User: The target is a site-specific integrase from Halobacteria, and the binder is an antibody Fv with a heavy and a light chain, each numbered sequentially from its own first residue.
Target sequence: MPRADVDVPDRPDDAPGVRDVEYWLGVYKTVDDVPDRYRLESFEARFRDEDTWGEYLATRDDLAESTKKNSWYPCGDRFKKYMREEVGRHHALPHPEDVEAYLAHIRDGGYSIKVTERSDNTVYYQHLSPLKTFFNWLVHHVDYPHVYNPILLAGHAGGVTREVWYWQTDYKPDYGDRNDE
Starting sequence: VH: QVQLVQSGAEVKKPGSSVKVSCKASGGLFRSDFISWVRQAPGQGLEWMGWIDVEEDTPNYAQKFQGRVIITADESSNTAYMELNSLKSEDTAVYYCAKGIEFKYGGKTHVNPFAFDIWGQGTMVTVSS VL: DIVLTQTPLSLPVSLGDQASISCRSSQSYVEYDDDTQFHWYLQKPGQSPKLLIYKVSNRASGVPDRFSGSGSGTDFTLKISRVEAEDLGVYFCSQLFQFPPLTFGAGTKLELK

The predicted pose of the binder on its target:
Amino acid sequence: MPRADVDVPDRPDDAPGVRDVEYWLGVYKTVDDVPDRYRLESFEARFRDEDTWGEYLATRDDLAESTKKNSWYPCGDRFKKYMREEVGRHHALPHPEDVEAYLAHIRDGGYSIKVTERSDNTVYYQHLSPLKTFFNWLVHHVDYPHVYNPILLAGHAGGVTREVWYWQTDYKPDYGDRNDE
Amino acid sequence: QVQLVQSGAEVKKPGSSVKVSCKASGGLFRSDFISWVRQAPGQGLEWMGWIDVEEDTPNYAQKFQGRVIITADESSNTAYMELNSLKSEDTAVYYCAKGIEFKYGGKTHVNPFAFDIWGQGTMVTVSS
Amino acid sequence: DIVLTQTPLSLPVSLGDQASISCRSSQSYVEYDDDTQFHWYLQKPGQSPKLLIYKVSNRASGVPDRFSGSGSGTDFTLKISRVEAEDLGVYFCSQLFQFPPLTFGAGTKLELK
Repeated sequence: MPRADVDVPDRPDDAPGVRDVEYWLGVYKTVDDVPDRYRLESFEARFRDEDTWGEYLATRDDLAESTKKNSWYPCGDRFKKYMREEVGRHHALPHPEDVEAYLAHIRDGGYSIKVTERSDNTVYYQHLSPLKTFFNWLVHHVDYPHVYNPILLAGHAGGVTREVWYWQTDYKPDYGDRNDE
Repeated sequence: QVQLVQSGAEVKKPGSSVKVSCKASGGLFRSDFISWVRQAPGQGLEWMGWIDVEEDTPNYAQKFQGRVIITADESSNTAYMELNSLKSEDTAVYYCAKGIEFKYGGKTHVNPFAFDIWGQGTMVTVSS
Repeated sequence: DIVLTQTPLSLPVSLGDQASISCRSSQSYVEYDDDTQFHWYLQKPGQSPKLLIYKVSNRASGVPDRFSGSGSGTDFTLKISRVEAEDLGVYFCSQLFQFPPLTFGAGTKLELK
């Protein structure tokens, strides 16, 4: 469920700053702007039986073994499971609405036996950010058809994705007494 | 006020293990990452790893993979760092650290990567 | 692993001088992220490190405005407009590139001439 009291900036009209999700968008702001032949669901046959997440992780020589094992493989496994079981589409091919529903489920404690909800910190760093980097990789890779990042479109559309994005990019510390009432 | 209090100094023989504790008070623990950073005498800072307390998920610098175990106990607000197969070059001060807390939307959050609060340090001396 | 190269390693000053410390990352943030986790710390002898600047240019609480941080891409700078005695010690940069490992620079010792 989205958190009702998160202070999320309005969408900028003109020139977004680097903290705005809109700065990182390509030419397409919503799926409706995307011609049908470029929408990600059009590419299911291209990705059938491909472990695209695994291909991506093979390029990440900068990540330590424990980071891949403990964080990034589980991140991909959860997303693959969600896309297969709840959406019925390959994990490289979500709609922005699929991303939003997934991250909302994650924030509500989805796939955890330990917690009944997650902090926005955890949602960003363990769930949203790895997926964001995956789709950025696909968008910039010559062998893949991606012309938009569905994480960024989801953040533009609103909801939990946008709330979590702006938690990370717009935070300011409160350095008074940390235990002040 | 936010504090991290570490266990006392240790003297160890090569090949043994050490387990340092880090008790947090006065801040967010569950939604934080607790990092471990060491500093050999006269040397710089070296990040060893952290634990995402909420996800119970440690990540380690590759150098320490296989020798370090980082855990957390939410019931006592305490993180632990265990370093195995000690060598003389492991002689260092070991710090735990937690991220800067901030308020956003009426709630307190943490940036776990800007280490605002540090423990007092635990000297571990490894000598034969 | 991303390497942070600090220069100079030692910076002798007189009180009241302007000081500038550089930190260069072996990899650019521009490719990956709007979230620049680049920070500066000061460590005085016998003390734990103290956070000065977080996310490139934001002063931590209680840090005087004579400290400023700037930079982008691979190059980051800490400036002290007028060095005071309490500013002496070793300065470390740190950065995180998307996800662990977090790395530190080797340190710059700010000391009296």
Every structure and outcome discussed here is a computed prediction, and none has been tested in the laboratory. The first design carries one replacement, light-chain p.Ser61Trp, in CDR-L2, the second light-chain binding loop. How does it compare with the starting sequence?

Expert: It is superior by the score, so light-chain Trp61 joins the parent sequence. Ser61 already rests against the target's Tyr175, and Trp61 keeps that partner. A likely reason for the gain is the broad aromatic surface that tryptophan offers to a tyrosine. The change costs a hydrogen bond between light-chain Asp35 and the target's Tyr125.

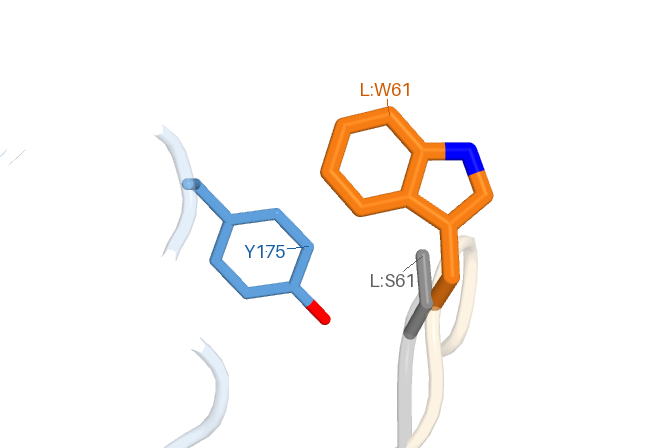
Close-up of light-chain p.Ser61Trp and the target's Tyr175, with the old side chain gray, the new one orange and the target's residue blue. Dashes in these pictures mark polar contacts in a single prediction; the text follows the consensus of the predictions, so the two can differ.

User: Next come three replacements together: heavy-chain p.Arg30His in CDR-H1, heavy-chain p.Gly105Asn in CDR-H3 and light-chain p.Asp35Tyr in CDR-L1. Do they help?

Expert: No, the modelled interface deteriorates, and the parent sequence stays as it was. Arg30 has only a marginal hold on the target's Val115 and Glu117, and His30 has none. Asn105 grazes Val6, Asp7 and Val8, where Gly105 reaches nothing. Tyr35 gives up a slight touch on Gln168 and lies against Val18. The contacts gained don't explain the decline, and the three effects can't be separated.

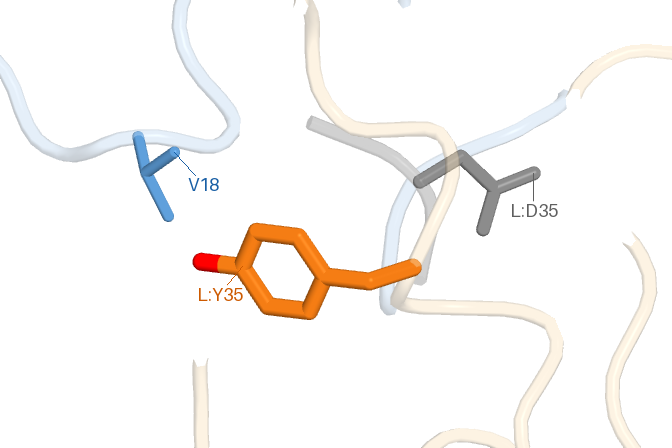
Close-up of light-chain p.Asp35Tyr and the target's Val18, with the old binder laid onto the new pose.

User: What about heavy-chain p.Glu55His in CDR-H2, with heavy-chain p.His109Leu in CDR-H3 and light-chain p.Tyr32Leu in CDR-L1?

Expert: This design is far inferior by the score and is set aside. Glu55 forms a salt bridge with the target's Arg118, a hydrogen bond with His127 and a contact with Thr122. His55 keeps a hydrogen bond to Arg118 but loses the one to His127. Leu109 still lies against Trp167, while Leu32 loses Tyr32's hydrogen bonds to Trp24 and Asn136. Losing a full negative charge opposite Arg118 probably hurts, though the other replacements may share the blame.

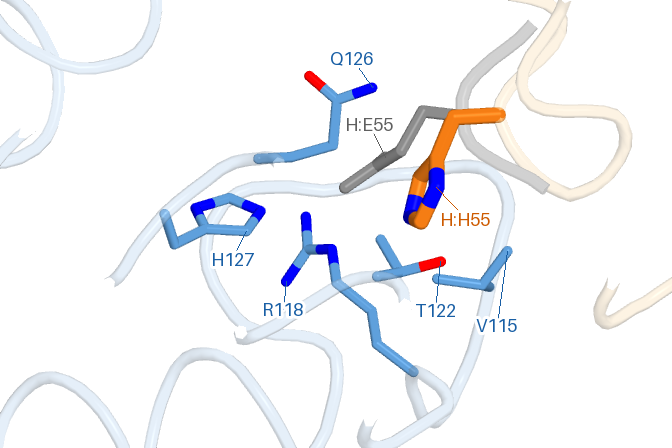
Close-up of heavy-chain p.Glu55His with the target's Val115, Arg118, Thr122, Gln126 and His127.

User: Suppose heavy-chain p.Asp32Met in CDR-H1 and heavy-chain p.Val110Pro in CDR-H3 are combined with light-chain p.Trp61Ser, which restores the original serine. What then?

Expert: Binding is predicted to be strongly impaired, so the parent sequence is kept. Beforehand, Asp32 has no lasting contact, Val110 brushes the target's Asn121 and Trp167, and Trp61 rests against Tyr175. Afterwards the model can't place the binder reliably, so no new contacts can be read. Proline is a rigid residue and may disturb the CDR-H3 loop, but nothing here isolates it.

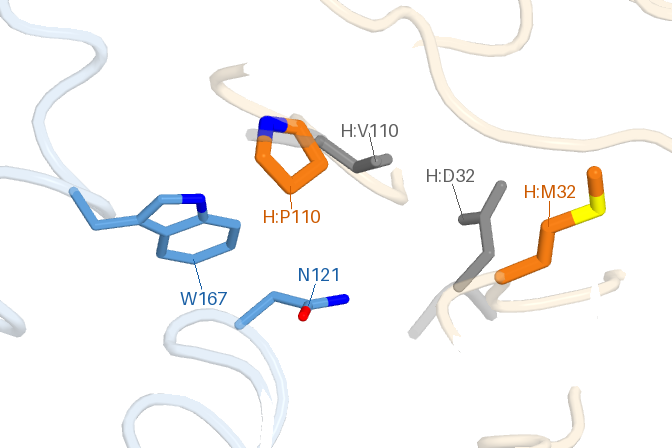
Close-up of heavy-chain p.Val110Pro and p.Asp32Met with the target's Asn121 and Trp167.

User: Now heavy-chain p.Glu54Arg in CDR-H2, alongside light-chain p.Val30Phe and p.Asp35Leu, both in CDR-L1. Better or worse?

Expert: Much worse: the modelled interface deteriorates sharply, and none of the three is kept. Glu54 hydrogen-bonds to the target's Ser119 and Thr122 and lies against Arg118. Arg54 has only weak contact with Lys114, Val115 and Glu117. The binder also shifts, and heavy-chain Asp52 and Glu55 lose hydrogen bonds to Gln126 and His127. Putting a positive charge near Arg118 and Lys114 is a plausible cause. In the light chain, Phe30 finds no steady partner, while Leu35 rests on Gln168 and Thr169.

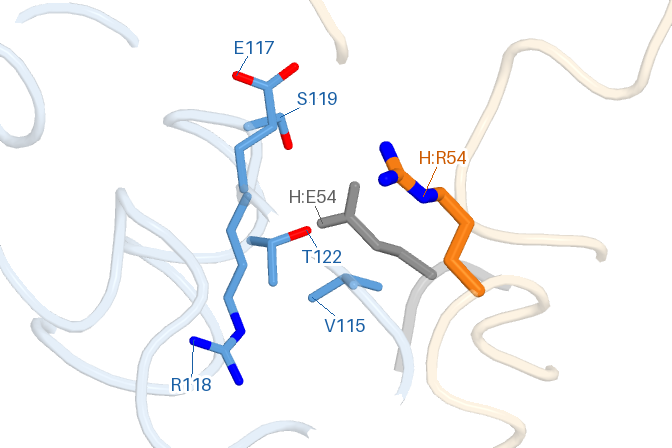
Close-up of heavy-chain p.Glu54Arg with the target's Val115, Glu117, Arg118, Ser119 and Thr122.

User: Does a shorter acid work in CDR-H2? This design has heavy-chain p.Glu55Asp, plus p.Gly106Asp and p.His109Tyr in CDR-H3 of the same chain.

Expert: By the score it is far inferior, and the parent sequence is unchanged. Asp55 keeps the salt bridge with the target's Arg118 but loses Glu55's contact with Thr122 and hydrogen bond to His127. The shorter side chain may simply reach less. Asp106 touches nothing steadily, as Gly106 did before it, and Tyr109 still lies against Trp167. Light-chain Trp61 gains a contact with Asp177, which doesn't rescue the design.

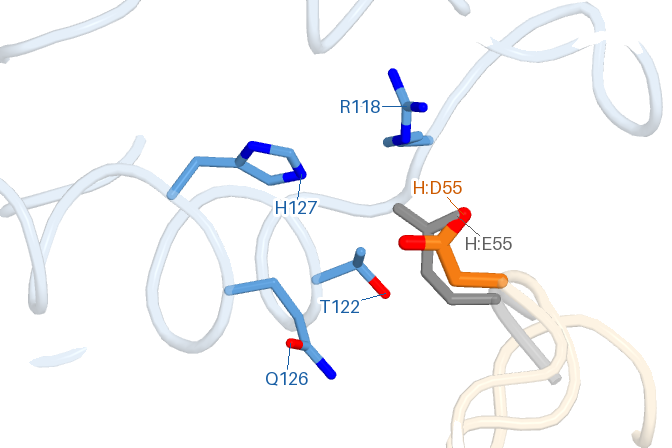
Close-up of heavy-chain p.Glu55Asp with the target's Arg118, Thr122, Gln126 and His127.

User: And heavy-chain p.Glu54Leu in CDR-H2, heavy-chain p.Lys103Asp in CDR-H3 and light-chain p.Tyr54Phe in the framework?

Expert: The design is predicted to impair binding severely, and it goes no further. It removes Glu54's hydrogen bonds to the target's Ser119 and Thr122, which leucine's greasy side chain can't replace. Lys103 has only a slight touch on Asp174, and Tyr54 rests against Pro173. The new complex isn't modelled with confidence, so the harm can't be assigned to one replacement.

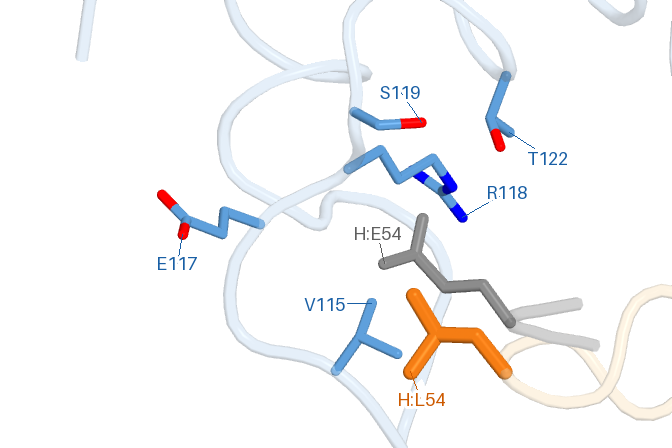
Close-up of heavy-chain p.Glu54Leu with the target's Val115, Glu117, Arg118, Ser119 and Thr122.

User: Consider heavy-chain p.Asp56Ile in CDR-H2, heavy-chain p.Pro112Ile in CDR-H3 and light-chain p.Phe99Tyr in CDR-L3. What is the result?

Expert: A large loss: the modelled interface deteriorates, and the parent sequence stands. In it, Phe99 lies against the target's Thr67 and Trp72, Pro112 against Tyr125, and Asp56 is marginally close to Lys114. The model gives no dependable placement for the new complex. The contacts therefore can't say which replacement matters most.

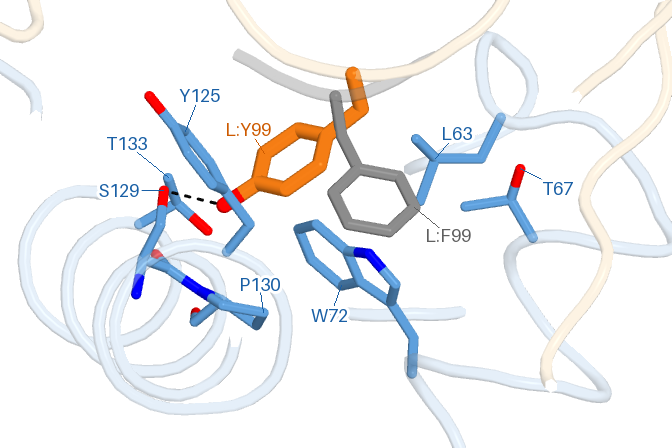
Close-up of light-chain p.Phe99Tyr with the target's Leu63, Thr67, Trp72, Tyr125, Ser129, Pro130 and Thr133.

User: The next design combines heavy-chain p.Phe33Asn in CDR-H1, light-chain p.Asp33Gly in CDR-L1 and light-chain p.Trp61Ser in CDR-L2. Does it lose ground?

Expert: It gains ground. The design is superior by the score, and all three replacements enter the parent sequence. That is surprising on contacts alone: Phe33 gives up the target's Tyr125, Asp33 its salt bridge with Lys132 and hydrogen bond to Tyr124, and Trp61 its place on Tyr175. But the binder moves. Gly33 makes a backbone hydrogen bond to Gln168, light-chain Tyr32 makes one to Lys132, and heavy-chain Asp52 and Glu54 engage Thr122. The new position may suit the binder better overall, but no single replacement can take the credit.

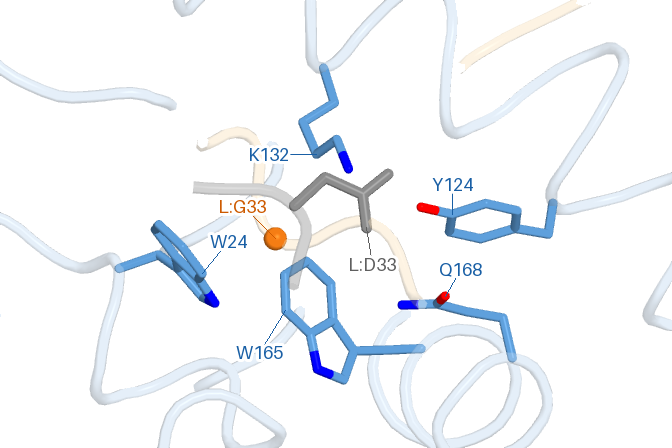
Close-up of light-chain p.Asp33Gly with the target's Trp24, Tyr124, Lys132, Trp165 and Gln168.

User: Now a single replacement, light-chain p.Asp35Glu in CDR-L1. Does the longer acid change anything?

Expert: Hardly: the score is about level, so Asp35 remains in the parent sequence. Both residues make a backbone hydrogen bond to the target's Gln168 and lie against Thr169. Glu35 adds a salt bridge with Arg19. The two acids carry the same charge, which may be why the exchange matters so little.

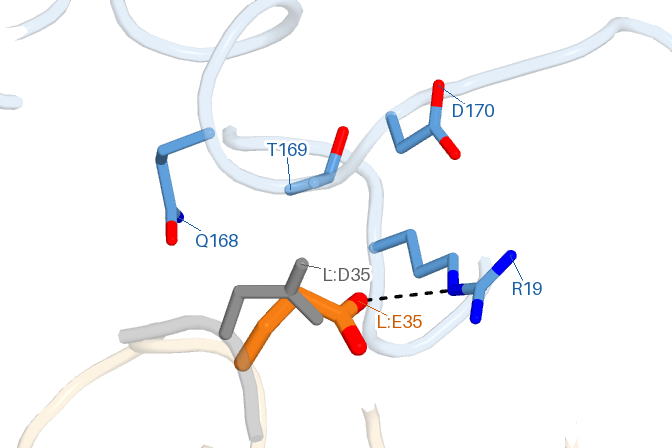
Close-up of light-chain p.Asp35Glu with the target's Arg19, Gln168, Thr169 and Asp170.

User: What if that position turns greasy, with light-chain p.Asp35Ile, while the heavy chain takes p.Asp56Gly in CDR-H2 and p.Gly105Lys in CDR-H3?

Expert: This design is inferior by the score and isn't adopted. Ile35 keeps the backbone hydrogen bond to the target's Gln168 and the contact with Thr169, but has no charge to offer. Lys105 forms a salt bridge with Asp7, where Gly105 only skims Ala4 and Asp5. Gly56 stays marginally close to Lys114, as Asp56 was. The new salt bridge evidently doesn't make up for the rest, and the contacts don't show where the loss arises.

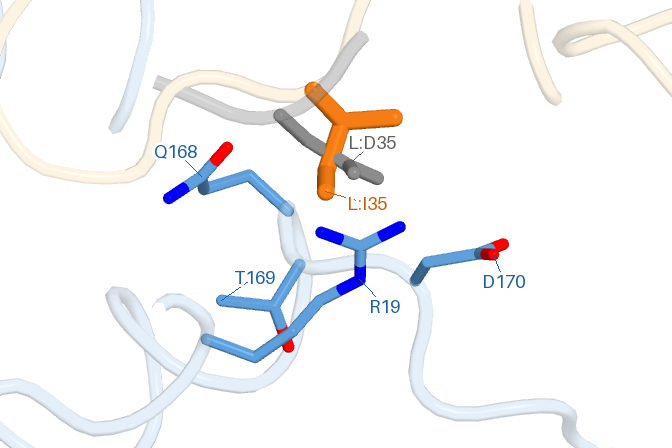
Close-up of light-chain p.Asp35Ile with the target's Arg19, Gln168, Thr169 and Asp170.

User: Take light-chain p.Phe99Ile in CDR-L3 alone. Is any greasy side chain enough there?

Expert: Apparently not, since this one replacement is predicted to impair binding, and Phe99 stays. In the parent sequence Phe99 lies against the target's Trp72, Tyr125, Ser129 and Pro130. Ile99 only grazes Arg60 and Asp62. Isoleucine lacks the aromatic ring, which probably accounts for the lost contact. Heavy-chain Asn59 gains a hydrogen bond to Thr67, while Glu54 loses its contact with Thr122.

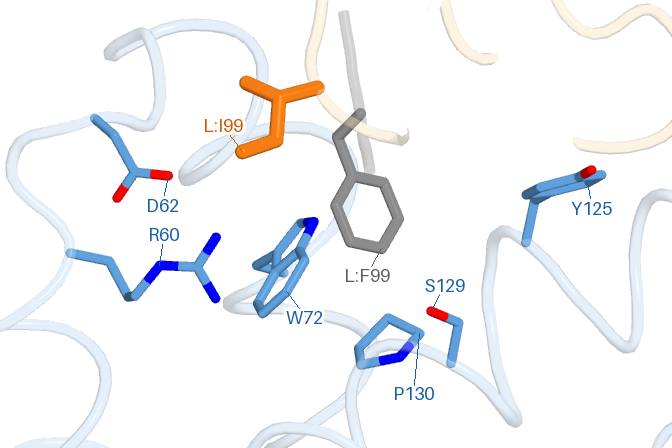
Close-up of light-chain p.Phe99Ile with the target's Arg60, Asp62, Trp72, Tyr125, Ser129 and Pro130.

User: How about leucine at that position, light-chain p.Phe99Leu, with heavy-chain p.Gly105Pro and p.Phe113Tyr in CDR-H3?

Expert: The modelled interface deteriorates badly, and the parent sequence is retained. Leu99 keeps only the target's Trp72 from Phe99's set of partners, again consistent with a need for the ring. Pro105 meets Tyr175, and Tyr113 stays on Tyr125 as Phe113 did. The binder shifts as well, losing the hydrogen bond from heavy-chain Tyr104 to Asp7 and the one from light-chain Gly33 to Gln168.

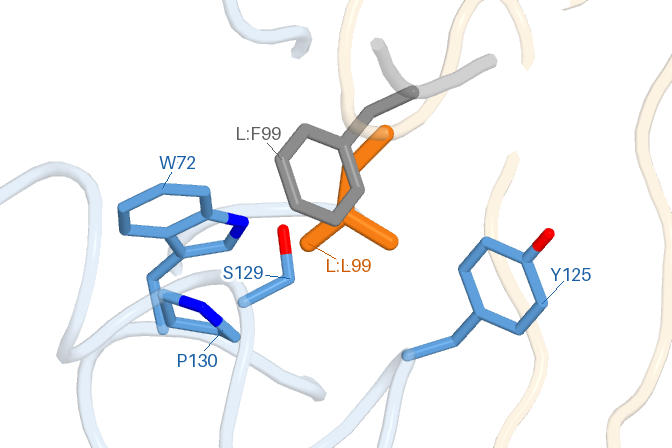
Close-up of light-chain p.Phe99Leu with the target's Trp72, Tyr125, Ser129 and Pro130.

User: Next, heavy-chain p.Glu101Phe and p.His109Asp in CDR-H3, with light-chain p.Tyr54Val in the framework. Where does that lead?

Expert: To a far inferior score, so nothing is carried forward. The binder is modelled in a different position, with Phe101 against the target's Arg37 and Tyr38, and Asp109 and Val54 both only just reaching Val142. In the parent sequence Glu101 has no steady contact, His109 lightly meets Asp120 and Trp167, and Tyr54 rests on Pro173. An exposed phenylalanine may favor the new site, but that remains a guess.

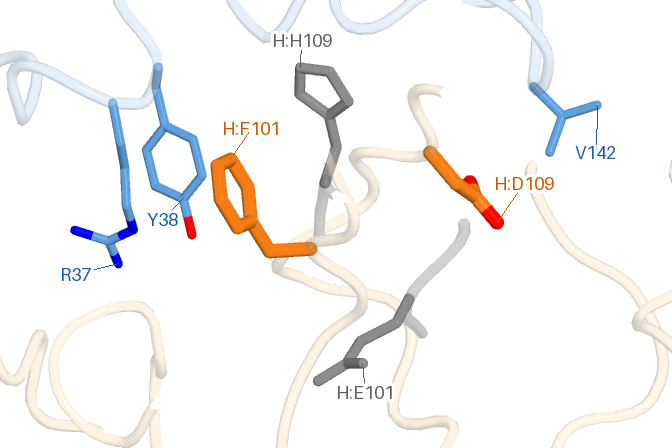
Close-up of heavy-chain p.Glu101Phe and p.His109Asp with the target's Arg37, Tyr38 and Val142, the old binder laid onto the new pose.

User: Then heavy-chain p.Asp52Asn in CDR-H2 and p.Gly105Leu in CDR-H3, together with light-chain p.Arg59Leu in CDR-L2?

Expert: The modelled interface improves, and all three replacements are adopted. Leu105 lies against the target's Asp7, Val8 and Glu163, where Gly105 had only slight contact with Ala4 and Asp5. Its greasy surface near Val8 is a plausible source of the gain. Asn52 keeps Asp52's hydrogen bond to Thr122, and position 59 touches nothing steadily before or after. Heavy-chain Arg30 gains a hydrogen bond to Glu117, while Tyr104 loses its bond to Asp7.

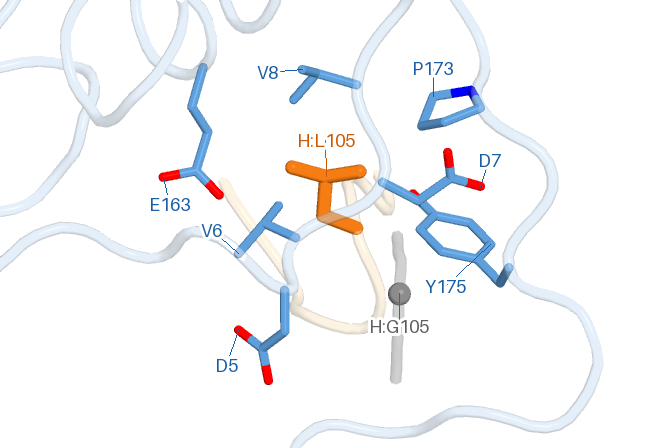
Close-up of heavy-chain p.Gly105Leu with the target's Asp5, Val6, Asp7, Val8, Glu163, Pro173 and Tyr175.

User: Which sequence is the overall best, and what does it teach about this target?

Expert: The last design is the best, and it is far superior to the starting sequence by the score.
Final sequence: VH: QVQLVQSGAEVKKPGSSVKVSCKASGGLFRSDNISWVRQAPGQGLEWMGWINVEEDTPNYAQKFQGRVIITADESSNTAYMELNSLKSEDTAVYYCAKGIEFKYLGKTHVNPFAFDIWGQGTMVTVSS VL: DIVLTQTPLSLPVSLGDQASISCRSSQSYVEYGDDTQFHWYLQKPGQSPKLLIYKVSNLASGVPDRFSGSGSGTDFTLKISRVEAEDLGVYFCSQLFQFPPLTFGAGTKLELK

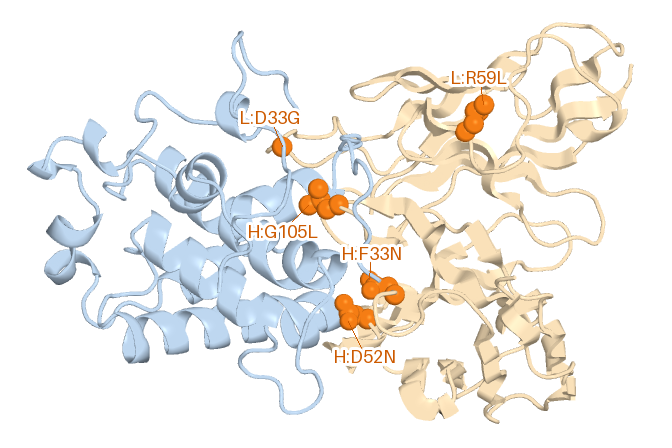
The whole final complex, with the target pale blue, the binder pale orange and the side chains that differ from the start shown as orange spheres.

The predictions favor an acidic CDR-H2 facing the target's Arg118, Ser119, Thr122 and His127. Heavy-chain Glu54 and Glu55 fill that role, and every design that replaces either one falls far behind, even when aspartate keeps the salt bridge. Those replacements always came in company, so the lesson is strong but not proven.

In CDR-L3, light-chain position 99 favors phenylalanine. Isoleucine alone does harm, and leucine and tyrosine appear only in poor combinations. In CDR-L1, position 35 accepts either acid, near the target's Arg19 and Gln168, whereas tyrosine, leucine and isoleucine all feature in weaker designs. Heavy-chain position 105 seems to favor leucine against Asp7, Val8 and Glu163; asparagine, lysine and proline there accompany losses.

Light-chain position 61 depends on its surroundings: tryptophan helps at first, yet serine returns in a better design. The predictions advise against putting positive or greasy side chains at heavy-chain position 54, giving up the acid at position 55, or trading Phe99's ring for a branched side chain.